Interviewer: The starting design is a nanobody against a SPIN-DOC-like zinc-finger domain-containing protein from Intoshia linei, with each chain numbered sequentially.

Target: MGKRTFFNDEWTKKYGVVSQNDKALCIIDDCMQTLVRDSYVIKRHFQNSHHITKSDEVIGRQVKIYFDQLKSTINLQVEEEKNWKRIIETSLLLSIFSIFYLS

Starting binder: QVQLVESGGGLVQAGGSLRLSCGASGTTFRPFGPGWYRQASGKQRELVASINTLGDTKYADSVKGRFTISRDNAKNTVYLQMNSLKPEDTAVYYCKAHFPVNGLIQAYWGQGTQVTVSS

The two are predicted to dock like this:
Amino acid sequence: MGKRTFFNDEWTKKYGVVSQNDKALCIIDDCMQTLVRDSYVIKRHFQNSHHITKSDEVIGRQVKIYFDQLKSTINLQVEEEKNWKRIIETSLLLSIFSIFYLS
Amino acid sequence: QVQLVESGGGLVQAGGSLRLSCGASGTTFRPFGPGWYRQASGKQRELVASINTLGDTKYADSVKGRFTISRDNAKNTVYLQMNSLKPEDTAVYYCKAHFPVNGLIQAYWGQGTQVTVSS
């Protein structure tokens, strides 16, 4: 019952998979296959699907593209939240000023 | 919301050509692994062609040499050039791609475009 779902960060460097949900997602050549978090399964997938000679530089470049796009999504969401918080704070300040000056 | 929209389908005579387009809206991100799939009546949906972020392409054996997948990253659009069309190519053609949404890569499908090849 206590299945292990630990993601080993070395899998990303060696086999071009990333953690997503409770699985490993292969992003090499935009494969997008989900795999269980198991060293044997991930290594076998890499050997069978992505040729063992794919260099660490090629893997690293594709992983960087993936994380750069993901980071851009998160940054856009953070900026939208900052803008909403600023609008709310300004509206509250204006409401407080109105109470002070009109009373 | 991310939405994929196919266009360019229609009726064409055998031996003819069509060019399908798939545009993405609701995102500024380039799609991961965009591809074209087709589903003939009564059959399972099958991969026709895909293209990765490095520009590598993959084709079904039945379309190699006749179909070409390409993309225009500036327009966020993916194309399928279909030449030497056969009646067997008659199907609904779907675009599929993956986009990051809320920190997760998710798959999206278009609604499909009908391609009919008459003999």
């Amino acid at each position: 019952m206590g299945k292990r779902t630990f993601f080993n960060d070395e899998w990303t460097k060696k086999y071009g998979v990333v953690s997503q949900n409770d699985k490993a997602l292969c992003i090499i050549d935009d494969c997008m296959q989900t795999l269980v978090r198991d060293s044997y399964v991930i290594k076998r997938h890499f050997q069978n699907s992505h040729h063992i000679t794919k260099s660490d530089e090629v893997i690293g470049r594709q992983v960087k593209i993936y994380f750069d796009q993901l980071k851009s999504t998160i940054n856009l969401q953070v900026e939208e939240e900052k803008n909403w918080k600023r609008i709310i704070e300004t509206s509250l300040l204006l409401s407080i000023f109105s109470i002070f000056y009109l009373s | 919301q991310v939405q994929l929209v196919e266009s360019g389908g229609g009726l064409v005579q055998a031996g003819g050509s069509l060019r399908l387009s798939c545009g993405a809206s609701g995102t500024t991100f380039r799609p991961f692994g965009p591809g074209w799939y087709r589903q003939a009546s009564g059959k399972q949906r099958e991969l026709v062609a895909s293209i990765n972020t490095l520009g590598d392409t993959k084709y079904a054996d039945s379309v190699k040499g006749r179909f070409t997948i390409s993309r225009d990253n500036a327009k966020n659009t993916v194309y399928l050039q279909m030449n030497s069309l056969k009646p067997e190519d008659t199907a609904v053609y779907y675009c599929k791609a993956h986009f990051p949404v809320n920190g997760l890569i998710q798959a999206y499908w278009g609604q499909g475009t009908q391609v009919t090849v008459s003999s």

How does it sit?

Designer: It has no reliably predicted position on the target. All structures and outcomes here come from computational predictions compared with one another, not from measurement.

Interviewer: What happens with Gly33Ala, Ile51Trp and Asn102Phe, one mutation in each binding loop?

Designer: Predicted binding is weaker, so the start remains the parent sequence. Neither version docks convincingly, leaving no contacts to explain the drop.

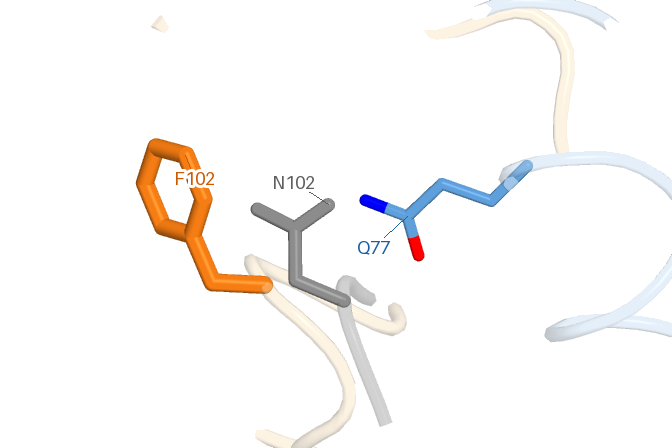
Asn102Phe with target Gln77, showing the old side chain in gray, the new in orange and the target in blue. Throughout, dashed lines are the polar contacts of just the one model drawn; some don't hold up in repeat predictions, and the text doesn't count them.

Interviewer: And Phe32Glu in CDR1 with Gly103Leu in CDR3?

Designer: The pair is predicted to diminish binding and is discarded. The placement is still too uncertain to say why.

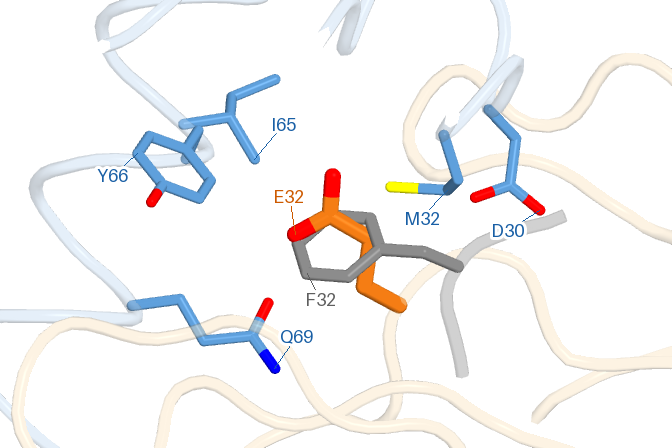
Phe32Glu with target Asp30, Met32, Tyr66 and Gln69.

Interviewer: What about Phe29Ser and Arg30Asn in CDR1, with Leu54His in CDR2?

Designer: Predicted binding is much stronger, and this becomes the parent sequence. A defined pose emerges: Ser29 rests against target Thr73, and Asn30 makes a backbone hydrogen bond with target Gln69. His54 lies against target Gln62 and Ile65 and hydrogen-bonds to the glutamine, which leucine's side chain cannot do. Any of the three could be responsible.

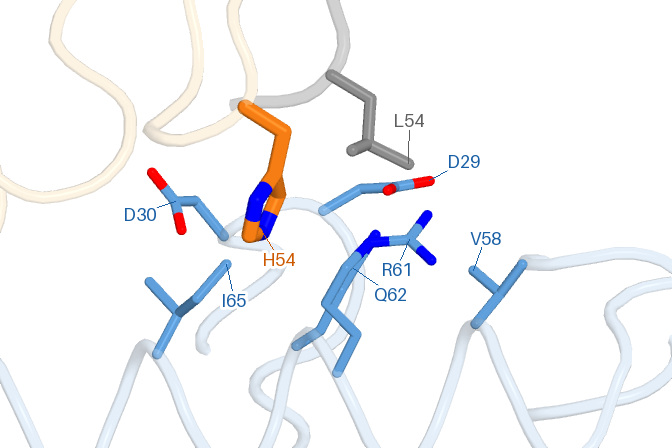
Leu54His with target Asp29, Asp30, Gln62 and Ile65.

Interviewer: How do Phe32Tyr, His98Tyr and Val101Gln fare?

Designer: They are predicted to weaken binding sharply, so the parent sequence stays. Binder Phe32 touches target Asp30, Met32, Tyr66 and Gln69, but tyrosine keeps only the first two, perhaps because its hydroxyl fits poorly. Tyr98 meets target Met32 as histidine does, and Gln101 adds only a graze of target Thr73.

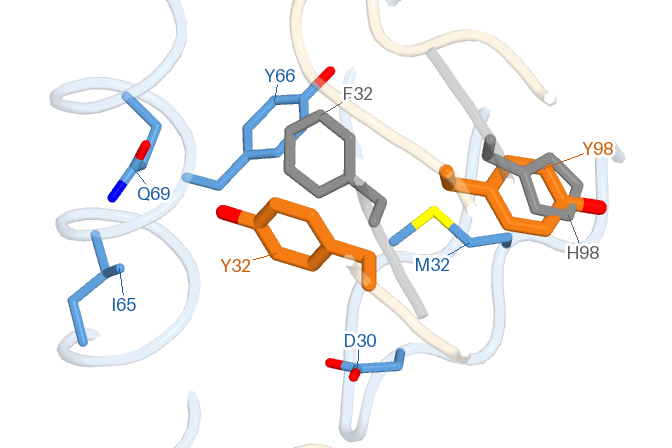
Phe32Tyr and His98Tyr with target Asp30, Met32, Tyr66 and Gln69.

Interviewer: And Ser29Tyr, Asn52Leu and Leu104Val?

Designer: Predicted binding is essentially unchanged, and they are not kept. Tyr29 adds target Leu70 to serine's contact with Thr73, Leu52 covers target Asp29 and Asp30 as asparagine does, and the shorter Val104 holds target Gln20 but loses Asn21. Gains and losses may cancel.

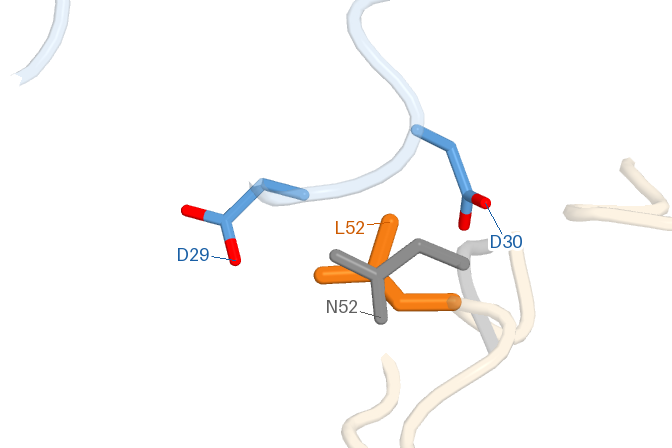
Asn52Leu with target Asp29 and Asp30.

Interviewer: What do Pro100Ile and Ile105Val do in CDR3?

Designer: They are predicted to boost binding, and both join the parent sequence. Pro100 reaches only target Leu70, whereas isoleucine spreads across Tyr66, Gln69, Leu70 and Thr73 on the target helix. Val105 gives up target Tyr66 but retains Leu25, Met32 and a backbone hydrogen bond to Gln20. The broader nonpolar cover at 100 is the likelier cause.

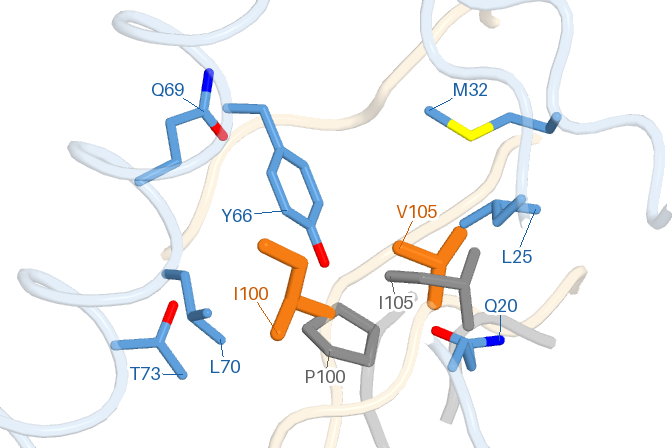
Ile105Val and Pro100Ile with target Leu25, Met32, Tyr66 and Leu70.

Interviewer: What comes of Asn52Gln, Asp56Asn and Ile100Thr?

Designer: The set is computed to be highly unfavorable and is dropped. Asn56 removes a negative charge near target Asp29, which might be expected to help. But Gln52 loses target Asp30, His54 parts from target Gln62, and the smaller, polar Thr100 keeps only Thr73 of isoleucine's helix partners.

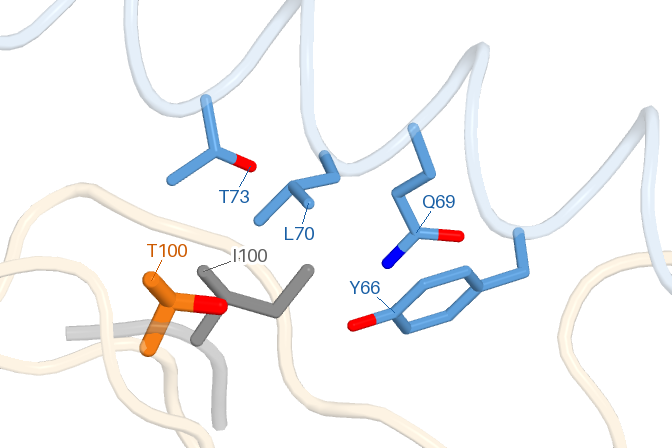
Ile100Thr with target Tyr66, Gln69, Leu70 and Thr73.

Interviewer: And Thr28Gly, Ser29His and Gly33Leu, all in CDR1?

Designer: Predicted binding is far weaker, so the parent sequence stands. Gly28, like threonine, only skims the target. His29 presses on target Gln69 and Thr73, exceeding serine's light touch, and Leu33 keeps the backbone bond to target Asp30 while leaning against it. These contacts don't explain the loss, though moving a glycine could alter the loop's preferred shape.

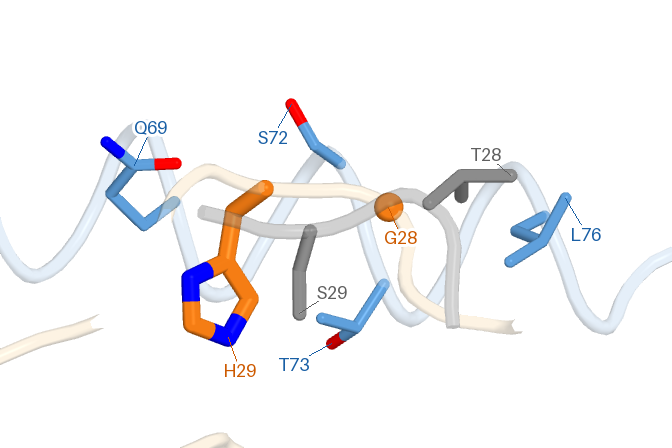
Ser29His and Thr28Gly with target Gln69, Ser72, Thr73 and Leu76.

Interviewer: How about Ser29Asp with Ile100Thr?

Designer: This variant is predicted to diminish binding greatly and is set aside. The binder's new aspartate gains a hydrogen bond to target Thr73, but Thr100 loses target Tyr66 and Gln69. Two large drops involving threonine suggest that position 100 needs more nonpolar surface.

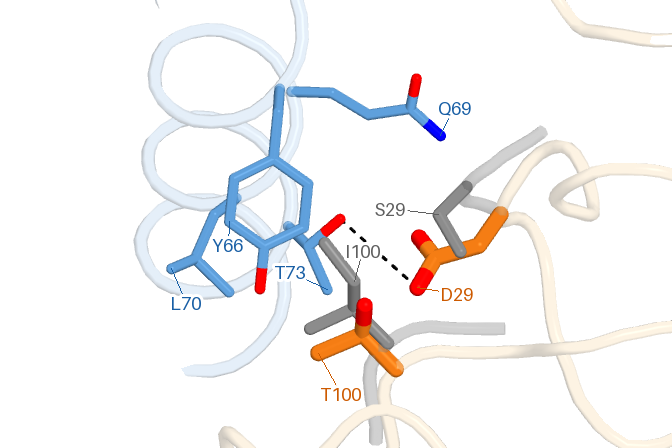
Ile100Thr and Ser29Asp with target Tyr66, Gln69, Leu70 and Thr73.

Interviewer: What about Thr28Phe, Ile100Tyr and Ala107Glu?

Designer: They are predicted to strengthen binding, and all three carry forward. Where Thr28 just brushes target Leu76, phenylalanine lies along Leu76, Gln77 and Glu80. Tyr100 keeps target Leu70 and trades isoleucine's other partners for Ile74. Glu107 has no consistent contact, so the gain plausibly comes from the rings covering hydrophobic parts of the helix.

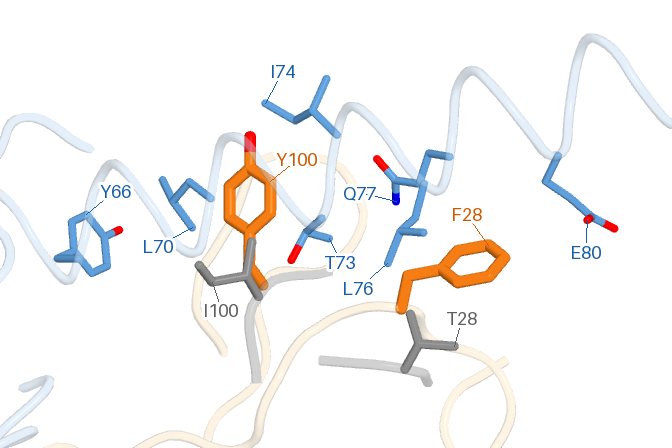
Ile100Tyr and Thr28Phe with target Leu70, Ile74, Leu76, Gln77 and Glu80.

Interviewer: And Gly33Trp, Asn52Ile and Val105Ile?

Designer: Predicted binding is much weaker, leaving the parent sequence in place. Trp33 reaches target Ile27, Met32 and Tyr66, but glycine's backbone bond to target Asp30 disappears. Ile52 also loses that aspartate, and Ile105 loses target Met32 and Tyr66, both touched by valine in the current parent. The pose shifts, possibly to fit the tryptophan, and Phe28 leaves target Leu76 and Gln77.

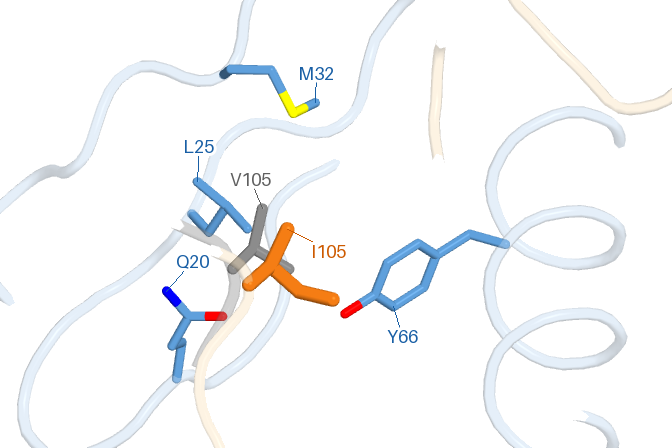
Val105Ile with target Gln20, Leu25, Met32 and Tyr66.

Interviewer: What is the effect of Gly33Lys, His54Thr and Val105Trp?

Designer: Together they are computed to be very unfavorable, and none is retained. Lys33 adds a hydrogen bond to the backbone of target Cys31, and Trp105 adds one to target Tyr66. Thr54, however, loses histidine's bond to target Gln62 and its contact with Ile65. That loss, or crowding by the larger residues, may outweigh the new bonds.

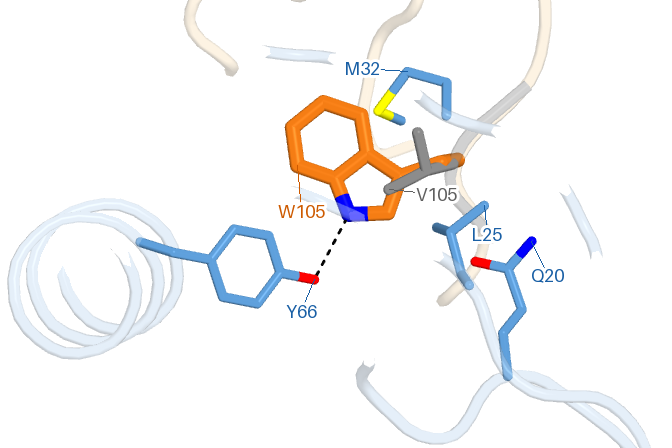
Val105Trp with target Gln20, Leu25, Met32 and Tyr66.

Interviewer: And Phe28Trp, Tyr100Trp and Leu104Gln?

Designer: These are predicted to weaken binding markedly, so the parent sequence holds. Trp28 loses target Glu80, while Trp100 adds target Thr73 and Gln104 gains a hydrogen bond to target Asn21. The contacts hardly account for so large a drop, although tryptophan may be too bulky here.

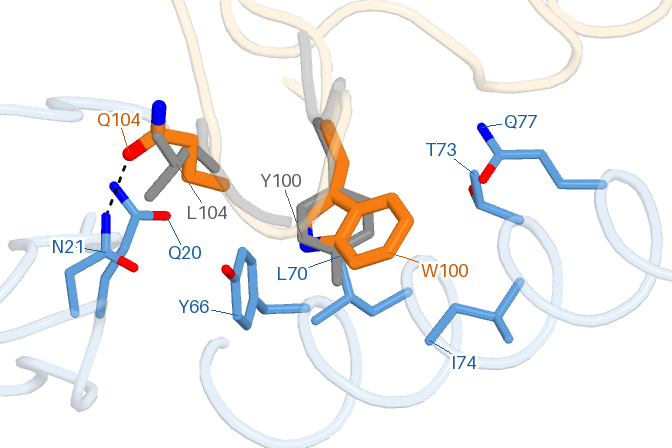
Tyr100Trp and Leu104Gln with target Gln20, Asn21, Leu70, Thr73 and Ile74.

Interviewer: What happens with Phe28Gln, Thr53Tyr and Leu104His?

Designer: Predicted binding is far weaker, and the variant is dropped. Gln28 keeps only target Glu80, while His104 stays beside target Gln20. Thr53 hydrogen-bonds to target Asp30 through both backbone and side chain, but tyrosine turns to target Asp68, Gln69 and Ser72 instead. Binder Phe32 and Gly33 lose Asp30 too, suggesting that the small threonine helps organize this cluster.

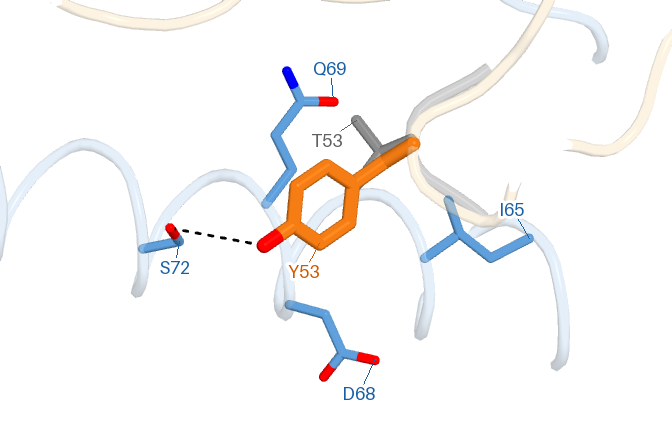
Thr53Tyr with target Asp68, Gln69 and Ser72, the old binder laid onto the new pose.

Interviewer: How about Phe28Thr, His54Leu and Val105Ile?

Designer: Restoring these starting residues is predicted to diminish binding substantially, so the parent sequence is kept. Thr28 hydrogen-bonds to target Glu80 but abandons Leu76 and Gln77. Leu54 keeps target Ile65 without the bond to Gln62, and Ile105 slips off target Met32. Each could contribute.

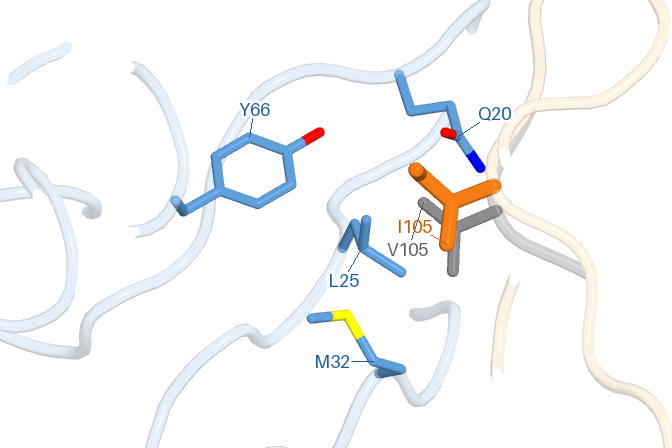
Val105Ile with target Gln20, Leu25, Met32 and Tyr66.

Interviewer: And Ser29Leu, Asn52Gln and Leu104Ile?

Designer: Predicted binding is weaker, and these are left out. Leu29 finds no stable partner, and Ile104 simply preserves the contact with target Gln20. The longer Gln52 bonds to the backbone of target Asp29, but it loses target Asp30, as do binder Phe32 and Gly33, which may be the cost.

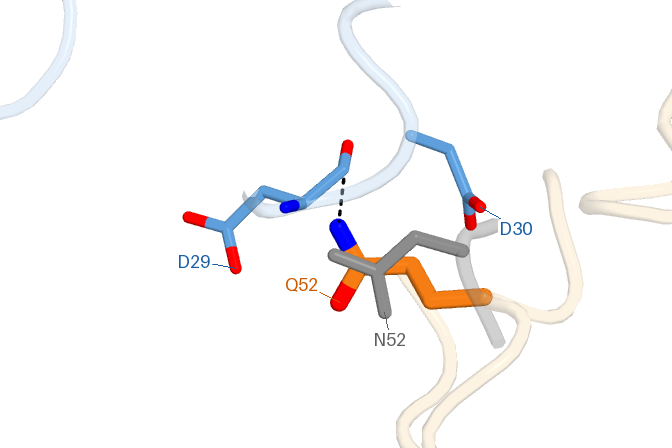
Asn52Gln with target Asp29 and Asp30.

Interviewer: What about Phe28Trp, Tyr100Gln and Gly103Phe?

Designer: The combination is computed to be strongly unfavorable and is not adopted. Trp28 loses target Leu76, and Gln100 exchanges target Ile74 for Thr73. Phe103 picks up Ile74, leaving glycine's faint contact with target Gln20, while Val105 loses target Met32. The thinner hydrophobic cover may be to blame.

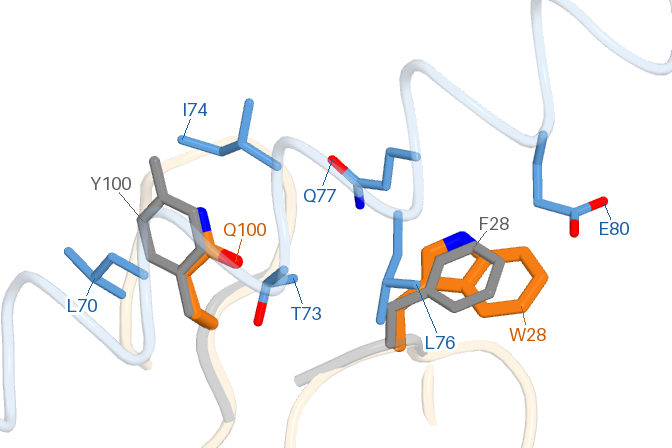
Phe28Trp and Tyr100Gln with target Leu70, Thr73, Ile74, Leu76 and Glu80.

Interviewer: Which design comes out best overall?

Designer: The one carrying Thr28Phe, Phe29Ser, Arg30Asn, Leu54His, Pro100Tyr, Ile105Val and Ala107Glu. Its predicted binding is much stronger than the start's, and its interface is modelled with confidence.

Final binder: QVQLVESGGGLVQAGGSLRLSCGASGTFSNPFGPGWYRQASGKQRELVASINTHGDTKYADSVKGRFTISRDNAKNTVYLQMNSLKPEDTAVYYCKAHFYVNGLVQEYWGQGTQVTVSS

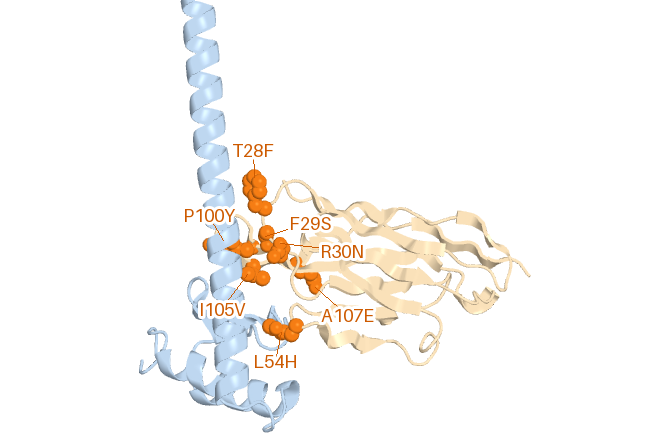
The final complex, with the target pale blue, the binder pale orange and side chains that differ from the start as orange spheres.

Interviewer: So what does this target want from a binder?

Designer: The predictions favor nonpolar cover along its helix, from binder Phe28 over target Leu76, Gln77 and Glu80, and binder Tyr100 over target Leu70 and Ile74. Binder Phe32, His98 and a compact Val105 gather around target Met32, while Val105's backbone and Leu104 meet target Gln20.

On the polar side, they favor small residues around target Asp30: Gly33 and Thr53 for hydrogen bonds, with Asn52 alongside. Binder position 54 suits histidine, which bonds to target Gln62 while covering Ile65.

They argue against tryptophan or nonaromatic polar residues at binder positions 28 and 100, bulk at 33 and 53, and trading established contacts for a stray hydrogen bond. Because every variant combines mutations, these preferences for individual positions remain inferences.